A nanobody against the energy transducer TonB

The starting design was a nanobody that sat against a helix and a strand of TonB from Bacteroidota, mainly through its CDR2 loop. The structures and binding effects we will follow were all predicted by computer, and none was measured at the bench.

Target sequence: MKWFKYIIITILLAFISNKFVYSQNQKTDNSDNIFVKVDSYPKFPGGEEKRIKFISKNLQYPQEAQDKNIMGTVYISFIVESDGKITNVKVNKGIGGGCDEEAVRVVKLMPNWIPAKSGGNNVRFQMIMPIRFYIKDNETKQ

Starting nanobody: EVQLVESGGGLVQAGGSLRLSCVASGITVSDNLLAWYRQPPGNERDWVATIFRGIILDADSVKGRFTVSRDNAKNTLYLQMNSLEPEDTATYYCWDFDNGIWGQGTLVTVSS

Here is the predicted structure of the unmutated complex.
């Protein structure tokens, strides 16, 4: 019980569990191989702090969504190419009200990422990014 | 001079709740990108949650349990922490992305 709890806590607290993932040589119908296990995952340039700042400063809550009290999480998938470019931006799960389109717009504005690596090589990797739209009762409007 | 002062930390049993406050001076919470971070004992500071322009970004580890909010009249950022677990034990910090300023932190200890 105690040992399992420590193992679970370490895995949950550490993003490191993804670092044991090795590349699979897998090819999709419409592109070169997209890897599902890699030695290092794609990173926003400058790290997680810069990603949070970029998304927060560029994202706008659509007026339609505010008027209709539409809240929730939009899940956007995209590919980080081996050269770091963002491609194949799609809404996996949306909430409507213009939020899906706004999330896509901001993902497309991102700079090139640091690509995933497998076996010492830059590889293509699919990311899923959640973006939560939330209206607080006691917040002032922007 | 920009200052951020956290409070509300303490000892709480697992399953309990706490509300943290970050009172800002020298800036307005509505105009600045502020966030909660936490530093578990012996570990690096980890991002917890950010609210800006009605949009919340939060870490997967706290999703559904913690709620960030703000009170513009009190110039205060809040973190409501529910369903606390021992893994949530950390010093919690307020961070101003725009000015690069940390608060001094407030310690949260969650006992099993």
């Amino acid at each position: 019980m105690k040992w399992f709890k420590y193992i679970i806590i370490t895995i949950l607290l550490a993003f490191i569990s993804n670092k044991f993932v090795y590349s699979q040589n897998q090819k999709t119908d419409n592109s070169d191989n997209i890897f599902v296990k890699v030695d290092s995952y794609p990173k926003f340039p400058g790290g997680e702090e810069k990603r949070i700042k970029f998304i927060s400063k560029n994202l706008q809550y659509p007026q339609e969504a505010q008027d209709k009290n539409i809240m929730g999480t939009v899940y956007i998938s995209f590919i980080v190419e081996s050269d770091g470019k963002i491609t194949n931006v799609k809404v996996n799960k949306g909430i409507g009200g213009g939020c899906d389109e706004e999330a896509v717009r901001v993902v497309k504005l991102m700079p090139n990422w640091i690509p995933a690596k497998s076996g010492g090589n830059n590889v293509r990797f699919q990311m899923i990014m959640p973006i939560r739209f939330y209206i607080k009762d006691n917040e002032t409007k922007q | 001079e920009v200052q951020l002062v956290e409070s509300g930390g303490g000892l709480v049993q697992a399953g309990g709740s706490l509300r943290l406050s970050c009172v800002a001076s020298g800036i307005t919470v509505s105009d600045n990108l502020l966030a909660w971070y936490r530093q578990p004992p012996g570990n690096e500071r980890d991002w917890v949650a950010t609210i800006f322009r009605g949009i919340i970004l939060d870490a997967d580890s706290v999703k559904g349990r913690f709620t960030v909010s703000r009170d513009n009249a009190k110039n205060t950022l809040y973190l409501q922490m529910n369903s606390l677990e021992p893994e949530d034990t950390a010093t919690y910090y307020c961070w101003d992305f725009d000015n690069g300023i940390w608060g001094q932190g407030t310690l949260v200890t969650v006992s099993s």

Numbering is sequential along each chain, with no antibody scheme. The binder's Gly54 and Ile56 made backbone hydrogen bonds with the target's Tyr134 and Arg132, while its Leu33, Trp47, Thr50, Phe52, Leu57 and Phe97 lay along the target helix spanning Glu48 to Lys57. Each round mutated the best design so far, which we will call the reference.

Round one made R53E and D98F. The binder's Arg53 had hydrogen-bonded to the backbone of target Lys57, and Asp98 had formed a salt bridge with that lysine. Were the binder to take on both, the predicted result would be a large loss of binding. No reliable pose emerged, perhaps because both links to the lysine were removed together.

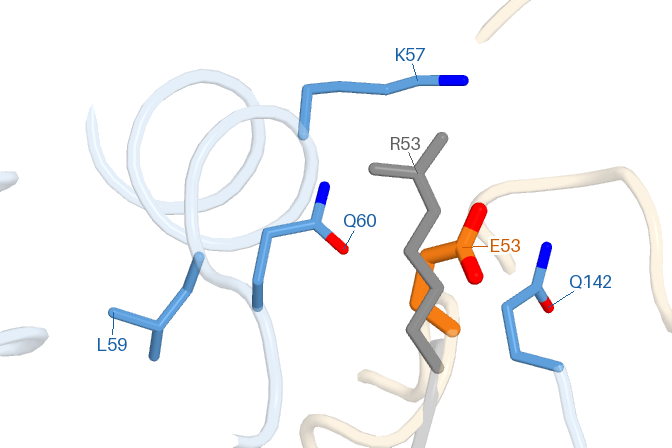
R53E overlaid on the earlier pose near target Lys57 and Gln60, with old side chains gray, new ones orange and target residues blue. Only one of the repeated predictions is pictured each time, with dashes for its possible hydrogen bonds; a bond that most other predictions lack is treated as absent in the text.

Round two tried I55Y and I56W. The binder's Ile55 had nestled among target Leu59, Gln60, Tyr61 and Phe133, and Ile56 had rested on target Tyr134. The pair was judged likely to bind far more poorly than the reference. Its placement was uncertain, and two large rings may have crowded the backbone pairing.

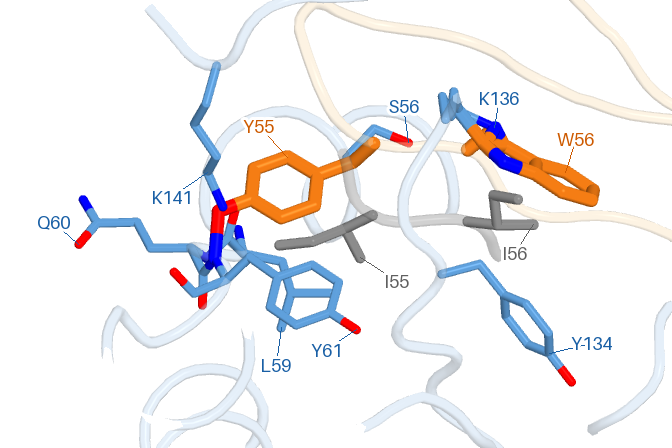
I55Y and I56W near target Leu59, Tyr61 and Tyr134.

Round three brought I51K and D58E. The binder's Ile51 had grazed target Glu139, and Asp58 had made a salt bridge with target Arg132. Carrying these, the binder was predicted to bind better, and it became the reference. Lys51 hydrogen-bonded to the backbone of target Tyr134 and paired with Glu139, while Glu58 only brushed Arg132. A positive charge beside an acidic loop plausibly outweighed the lost bridge, along with the binder's lost Ile55 contact with Gln60 and Trp95 bond to Glu49.

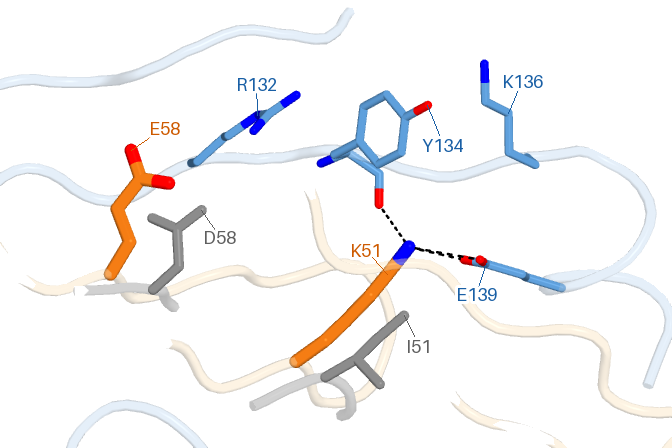
I51K and D58E near target Arg132, Tyr134 and Glu139.

Round four combined R53L and F97Y. The binder's Arg53 now only skimmed target Tyr61, and Phe97 lay against target Glu49 and Ile52. Prediction placed the pair far below the reference, with no trustworthy pose. Such modest earlier contacts did not explain so large a drop.

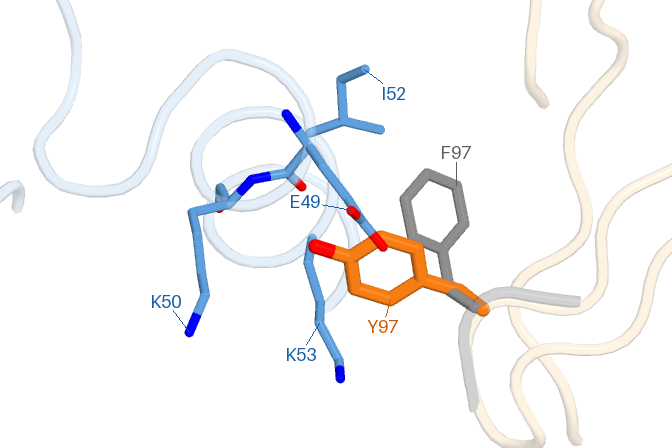
F97Y overlaid on the earlier pose near target Glu49, Ile52 and Lys53.

Round five tried F52L and I56L. The binder's Phe52 had touched target Ser56, and Ile56 had lain against target Arg132 and Tyr134. The expected result was much weaker binding. The model could not settle on a pose. Isoleucine branches close to the backbone and favors strands, so leucine at 56 may have supported the pairing less well.

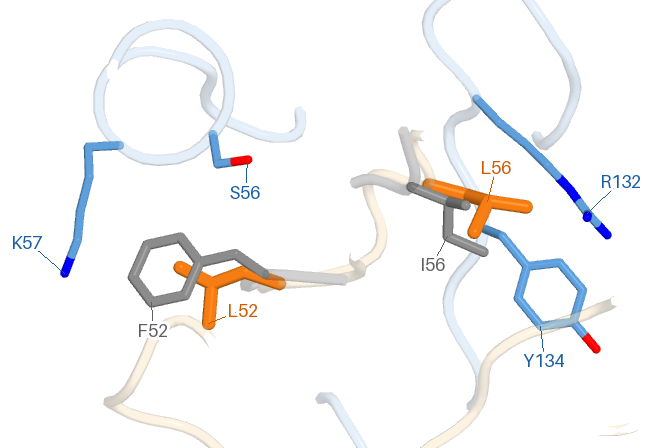
I56L and F52L overlaid on the earlier pose near target Ser56, Arg132 and Tyr134.

Round six made F97L and G100K in CDR3. Phe97 had covered target Glu49 and Ile52, while Gly100 had no lasting contact. This was likely a better binder, and it became the reference. Leu97 stayed against Glu49 and added a backbone hydrogen bond to target Lys53, and the binder's Trp95 regained its bond to Glu49. Lys100 formed a salt bridge with Glu49, though close to the like charge of target Lys53. Either mutation could have supplied the gain.

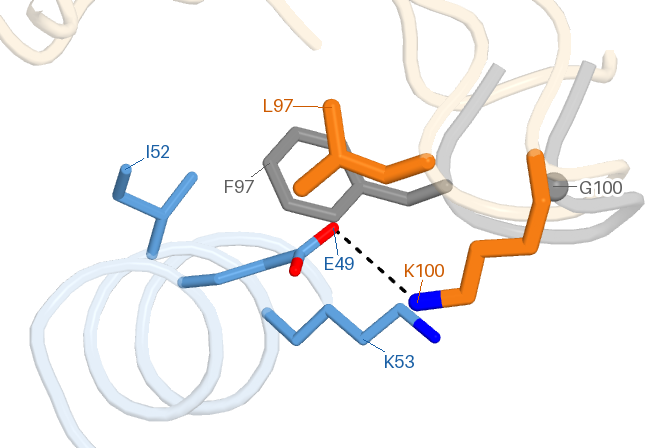
F97L and G100K near target Glu49, Ile52 and Lys53.

Round seven combined T50Y, K51Q and I55E. The binder's Thr50 had touched target Ile52, Lys51 had held target Tyr134, and Ile55 had contacted target Leu59 and Phe133. Carrying all three, the binder was severely impaired in predicted binding. It had no dependable pose, and placing a charge among hydrophobic residues was one plausible cost.

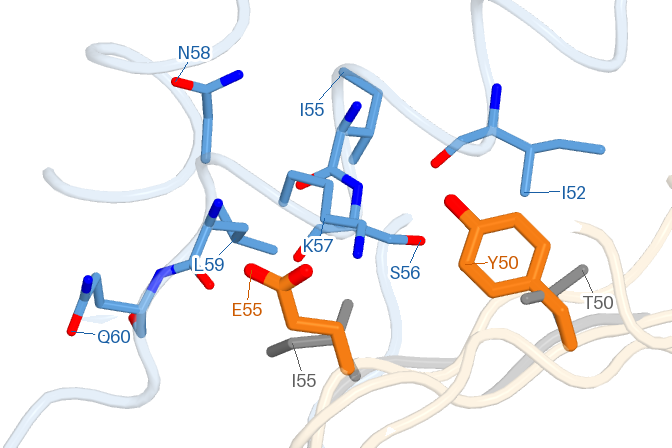
I55E and T50Y overlaid on the earlier pose near target Ile52, Ile55 and Leu59.

Round eight tried G54E and I56T, at the binder residues whose backbones bonded to target Tyr134 and Arg132. The pair was computed to fall far below the reference. No convincing complex formed. Glycine allows backbone angles that other residues resist, so replacing it may have distorted the loop.

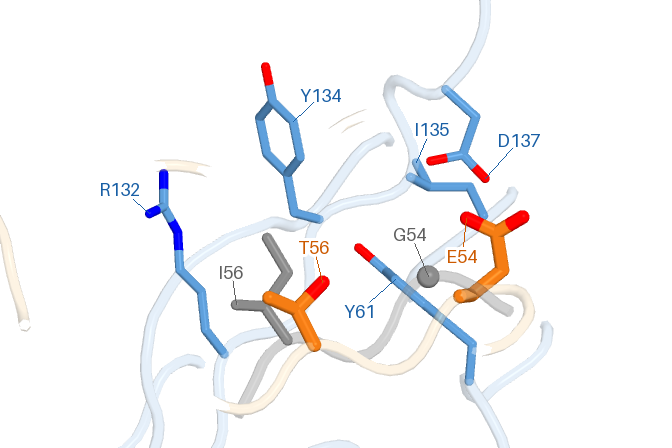
G54E and I56T overlaid on the earlier pose near target Arg132 and Tyr134.

Round nine made I55A and D98E. The binder's Ile55 had leaned on target Leu59 and Phe133, and Asp98 had paired with target Lys57. The predicted result was a large loss of binding. Ala55 only grazed target Leu59, Arg132 and Tyr134, and Glu98 merely brushed target Lys53. The binder's Phe66 gained a backbone bond to Arg132, but its Leu57 left target Ile131. Reduced hydrophobic contact and the missing bridge could both have contributed.

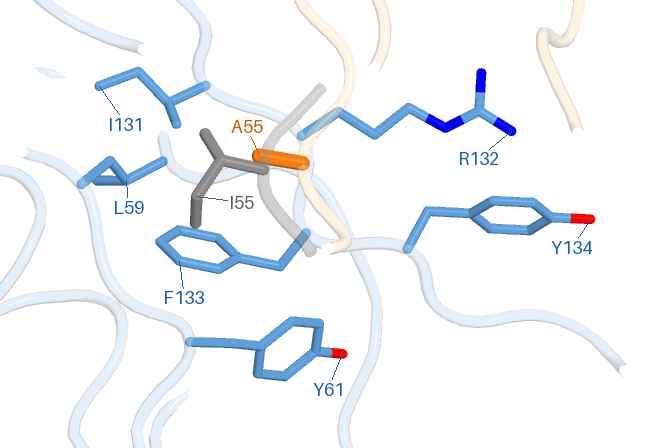
I55A near target Leu59, Arg132, Phe133 and Tyr134.

Round ten paired F52L with L97I. The binder's Phe52 had touched target Ser56, and Leu97 had contacted target Glu49 and Lys53. This was likely a poorer binder than the reference. Leu52 reached target Ile55 and Ser56, Ile97 touched target Glu49, Ile52 and Lys53, and the binder's Phe66 bonded to Arg132. However, the backbone bond from position 97 and the Asp98 salt bridge disappeared, which may have outweighed those additions.

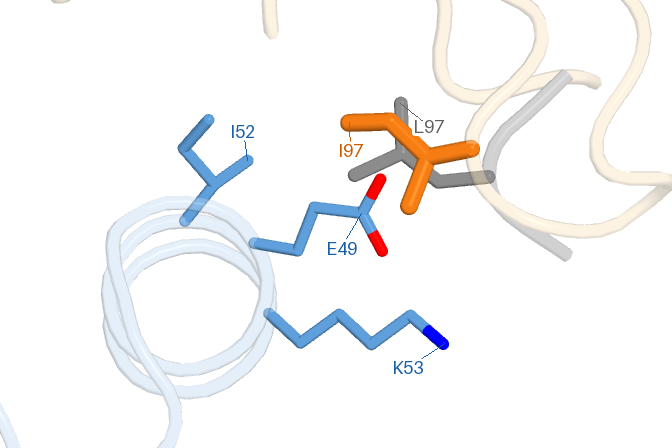
L97I near target Glu49, Ile52 and Lys53.

Round eleven brought F52M, I55R and L97P. The binder's Phe52 and Leu97 had lain along the target helix, and Ile55 against target Leu59 and Phe133. Carrying these, the binder was expected to bind far less well. Its pose was unresolved. Arginine may have suited the hydrophobic patch poorly, and proline may have bent CDR3.

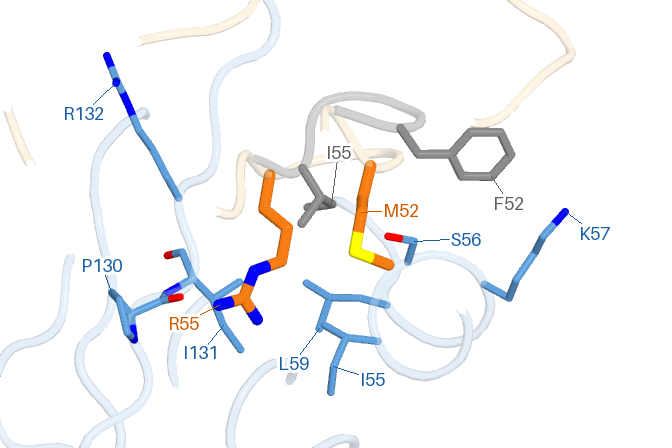
I55R and F52M overlaid on the earlier pose near target Ser56, Leu59 and Arg132.

Round twelve tried L34M and L57M. The binder's Leu34 had no steady contact, whereas Leu57 sat against target Ile52, Ile55 and Ile131. Modelling put the pair far below the reference, without a credible pose. Flexible methionine might have fitted less snugly, although a disturbance within the nanobody at position 34 was also possible.

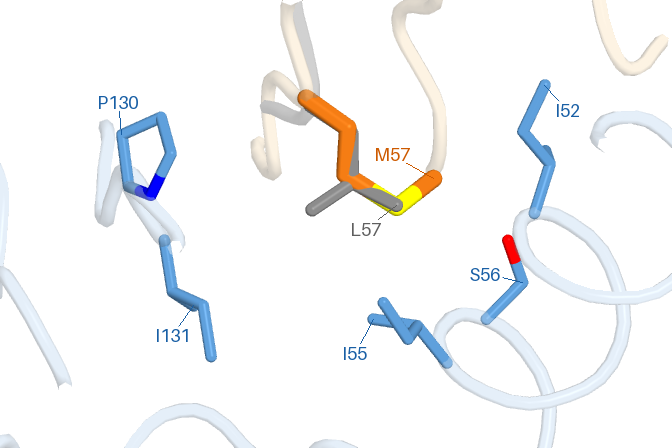
L57M near target Ile52, Ile55 and Ile131.

Round thirteen combined F52W, I55Y and L97Y, at binder positions that had touched target Ser56, Leu59 and Glu49, respectively, among other residues. The predicted result was a steep loss of binding. No clear placement emerged, possibly because three enlarged side chains overfilled the interface.

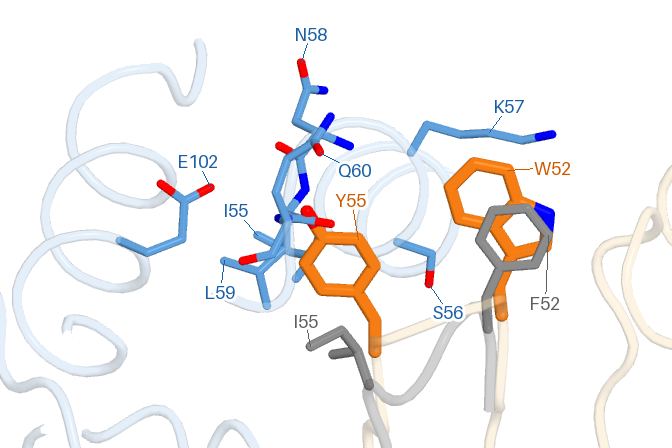
I55Y and F52W overlaid on the earlier pose near target Ser56, Leu59 and Gln60.

Round fourteen made K51R, R53K and L57I. The binder's Lys51 had held target Tyr134, Arg53 had skimmed target Tyr61, and Leu57 had touched target Ile52, Ile55 and Ile131. This was likely a better binder, and it became the reference. Arg51 kept the Tyr134 backbone bond and formed salt bridges with target Asp137 and Glu139. The binder's Lys53 hydrogen-bonded to the backbones of target Ser56, Lys57 and Leu59, at the helix end, where exposed carbonyls welcome a positive charge. These bonds, with broader packing by the binder's Phe52 and Ile55, probably outweighed losing the Ile131 contact and the Asp98 bridge.

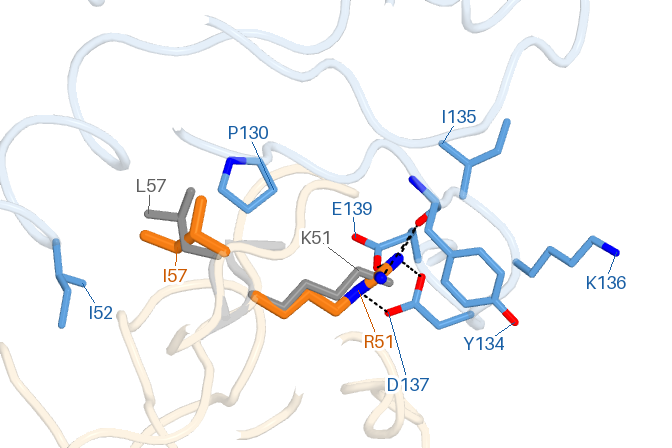
L57I and K51R near target Ile52, Tyr134, Asp137 and Glu139.

Round fifteen tried G54L, I55L and L97G. The binder's Gly54 had bonded to target Tyr134, Ile55 had filled the patch around target Phe133, and Leu97 had lain on the helix. Carrying these, the binder was greatly impaired in predicted binding. The pose was indeterminate, perhaps reflecting a strained CDR2 and lost CDR3 packing.

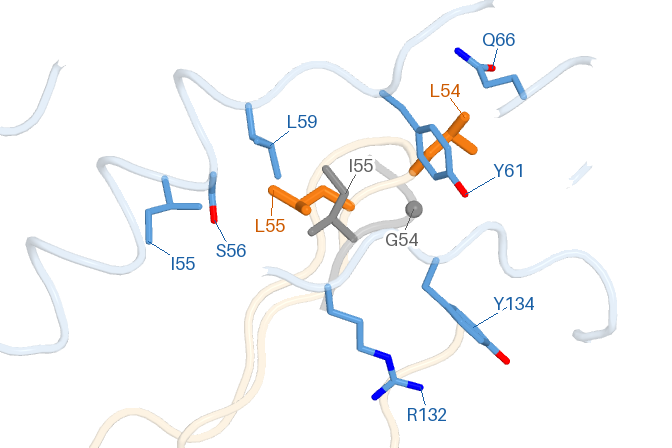
I55L and G54L near target Leu59, Tyr61 and Tyr134.

Round sixteen paired S30E with I55Y. The binder's Ser30 had no persistent contact, while Ile55 touched target Leu59, Gln60, Tyr61 and Phe133. Prediction placed the pair far below the reference, with no secure pose. Tyrosine was the likelier cause, having featured in two earlier large losses, though never alone.

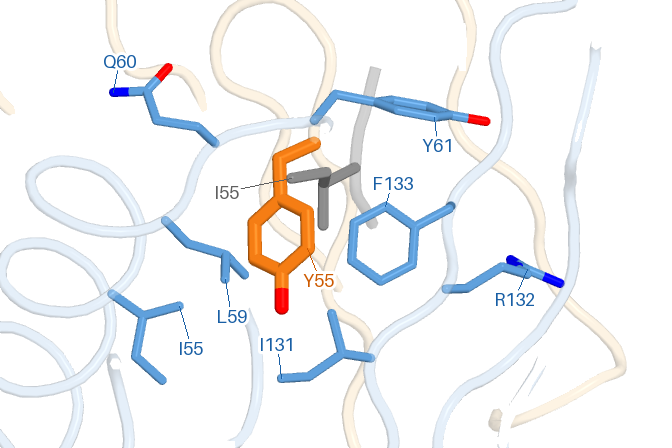
I55Y overlaid on the earlier pose near target Leu59, Tyr61 and Phe133.

Round seventeen combined R51I, K53I and L97F. The binder's Arg51 had engaged target Tyr134, Asp137 and Glu139, its Lys53 the helix end, and Leu97 the helix face. The expected result was far weaker binding. No reliable pose remained, plausibly because isoleucines could not replace those salt bridges and side-chain hydrogen bonds.

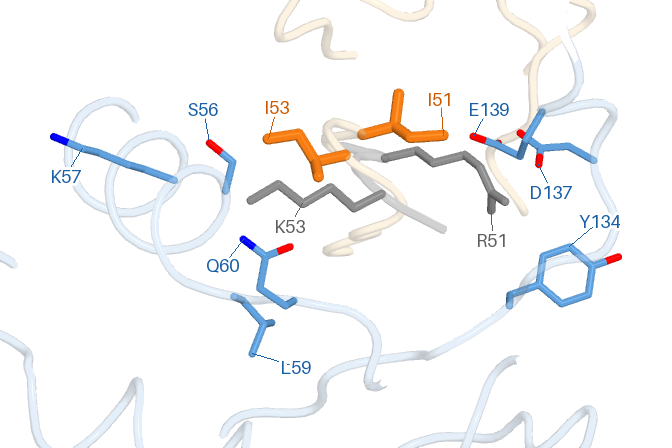
K53I and R51I overlaid on the earlier pose near target Lys57, Asp137 and Glu139.

The best design overall was therefore the one from round fourteen, predicted to bind far better than the start, with a confidently modelled interface. It carried I51R, R53K, L57I, D58E, F97L and G100K.

Final nanobody: EVQLVESGGGLVQAGGSLRLSCVASGITVSDNLLAWYRQPPGNERDWVATRFKGIIIEADSVKGRFTVSRDNAKNTLYLQMNSLEPEDTATYYCWDLDNKIWGQGTLVTVSS

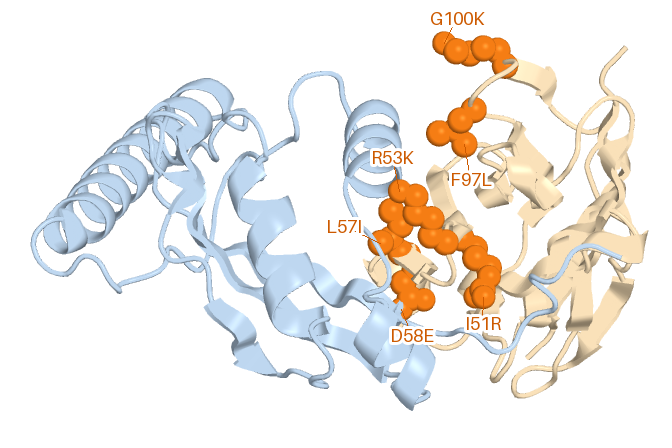
The final complex, with the target pale blue, the binder pale orange and side chains differing from the start as orange spheres.

So what did this target want? The predictions favored a CDR2 that kept Gly54, Ile55 and Ile56, pairing with the backbone of target Arg132 and Tyr134 and filling the patch around target Leu59 and Phe133. They favored positive side chains on either side of the binder's Phe52: arginine at 51 for the acidic loop and lysine at 53 for the helix end. Against the helix, they favored moderate hydrophobic residues, isoleucine at binder position 57 and leucine at 97. Lys100 was a less certain asset, since it ended without its salt bridge and still near a like charge.

The predictions disfavored designs that replaced binder positions 54 to 56, added bulky rings at the interface, or removed the positive charge at 51 or 53. Because mutations always came in groups, these preferences remained inferences about each position.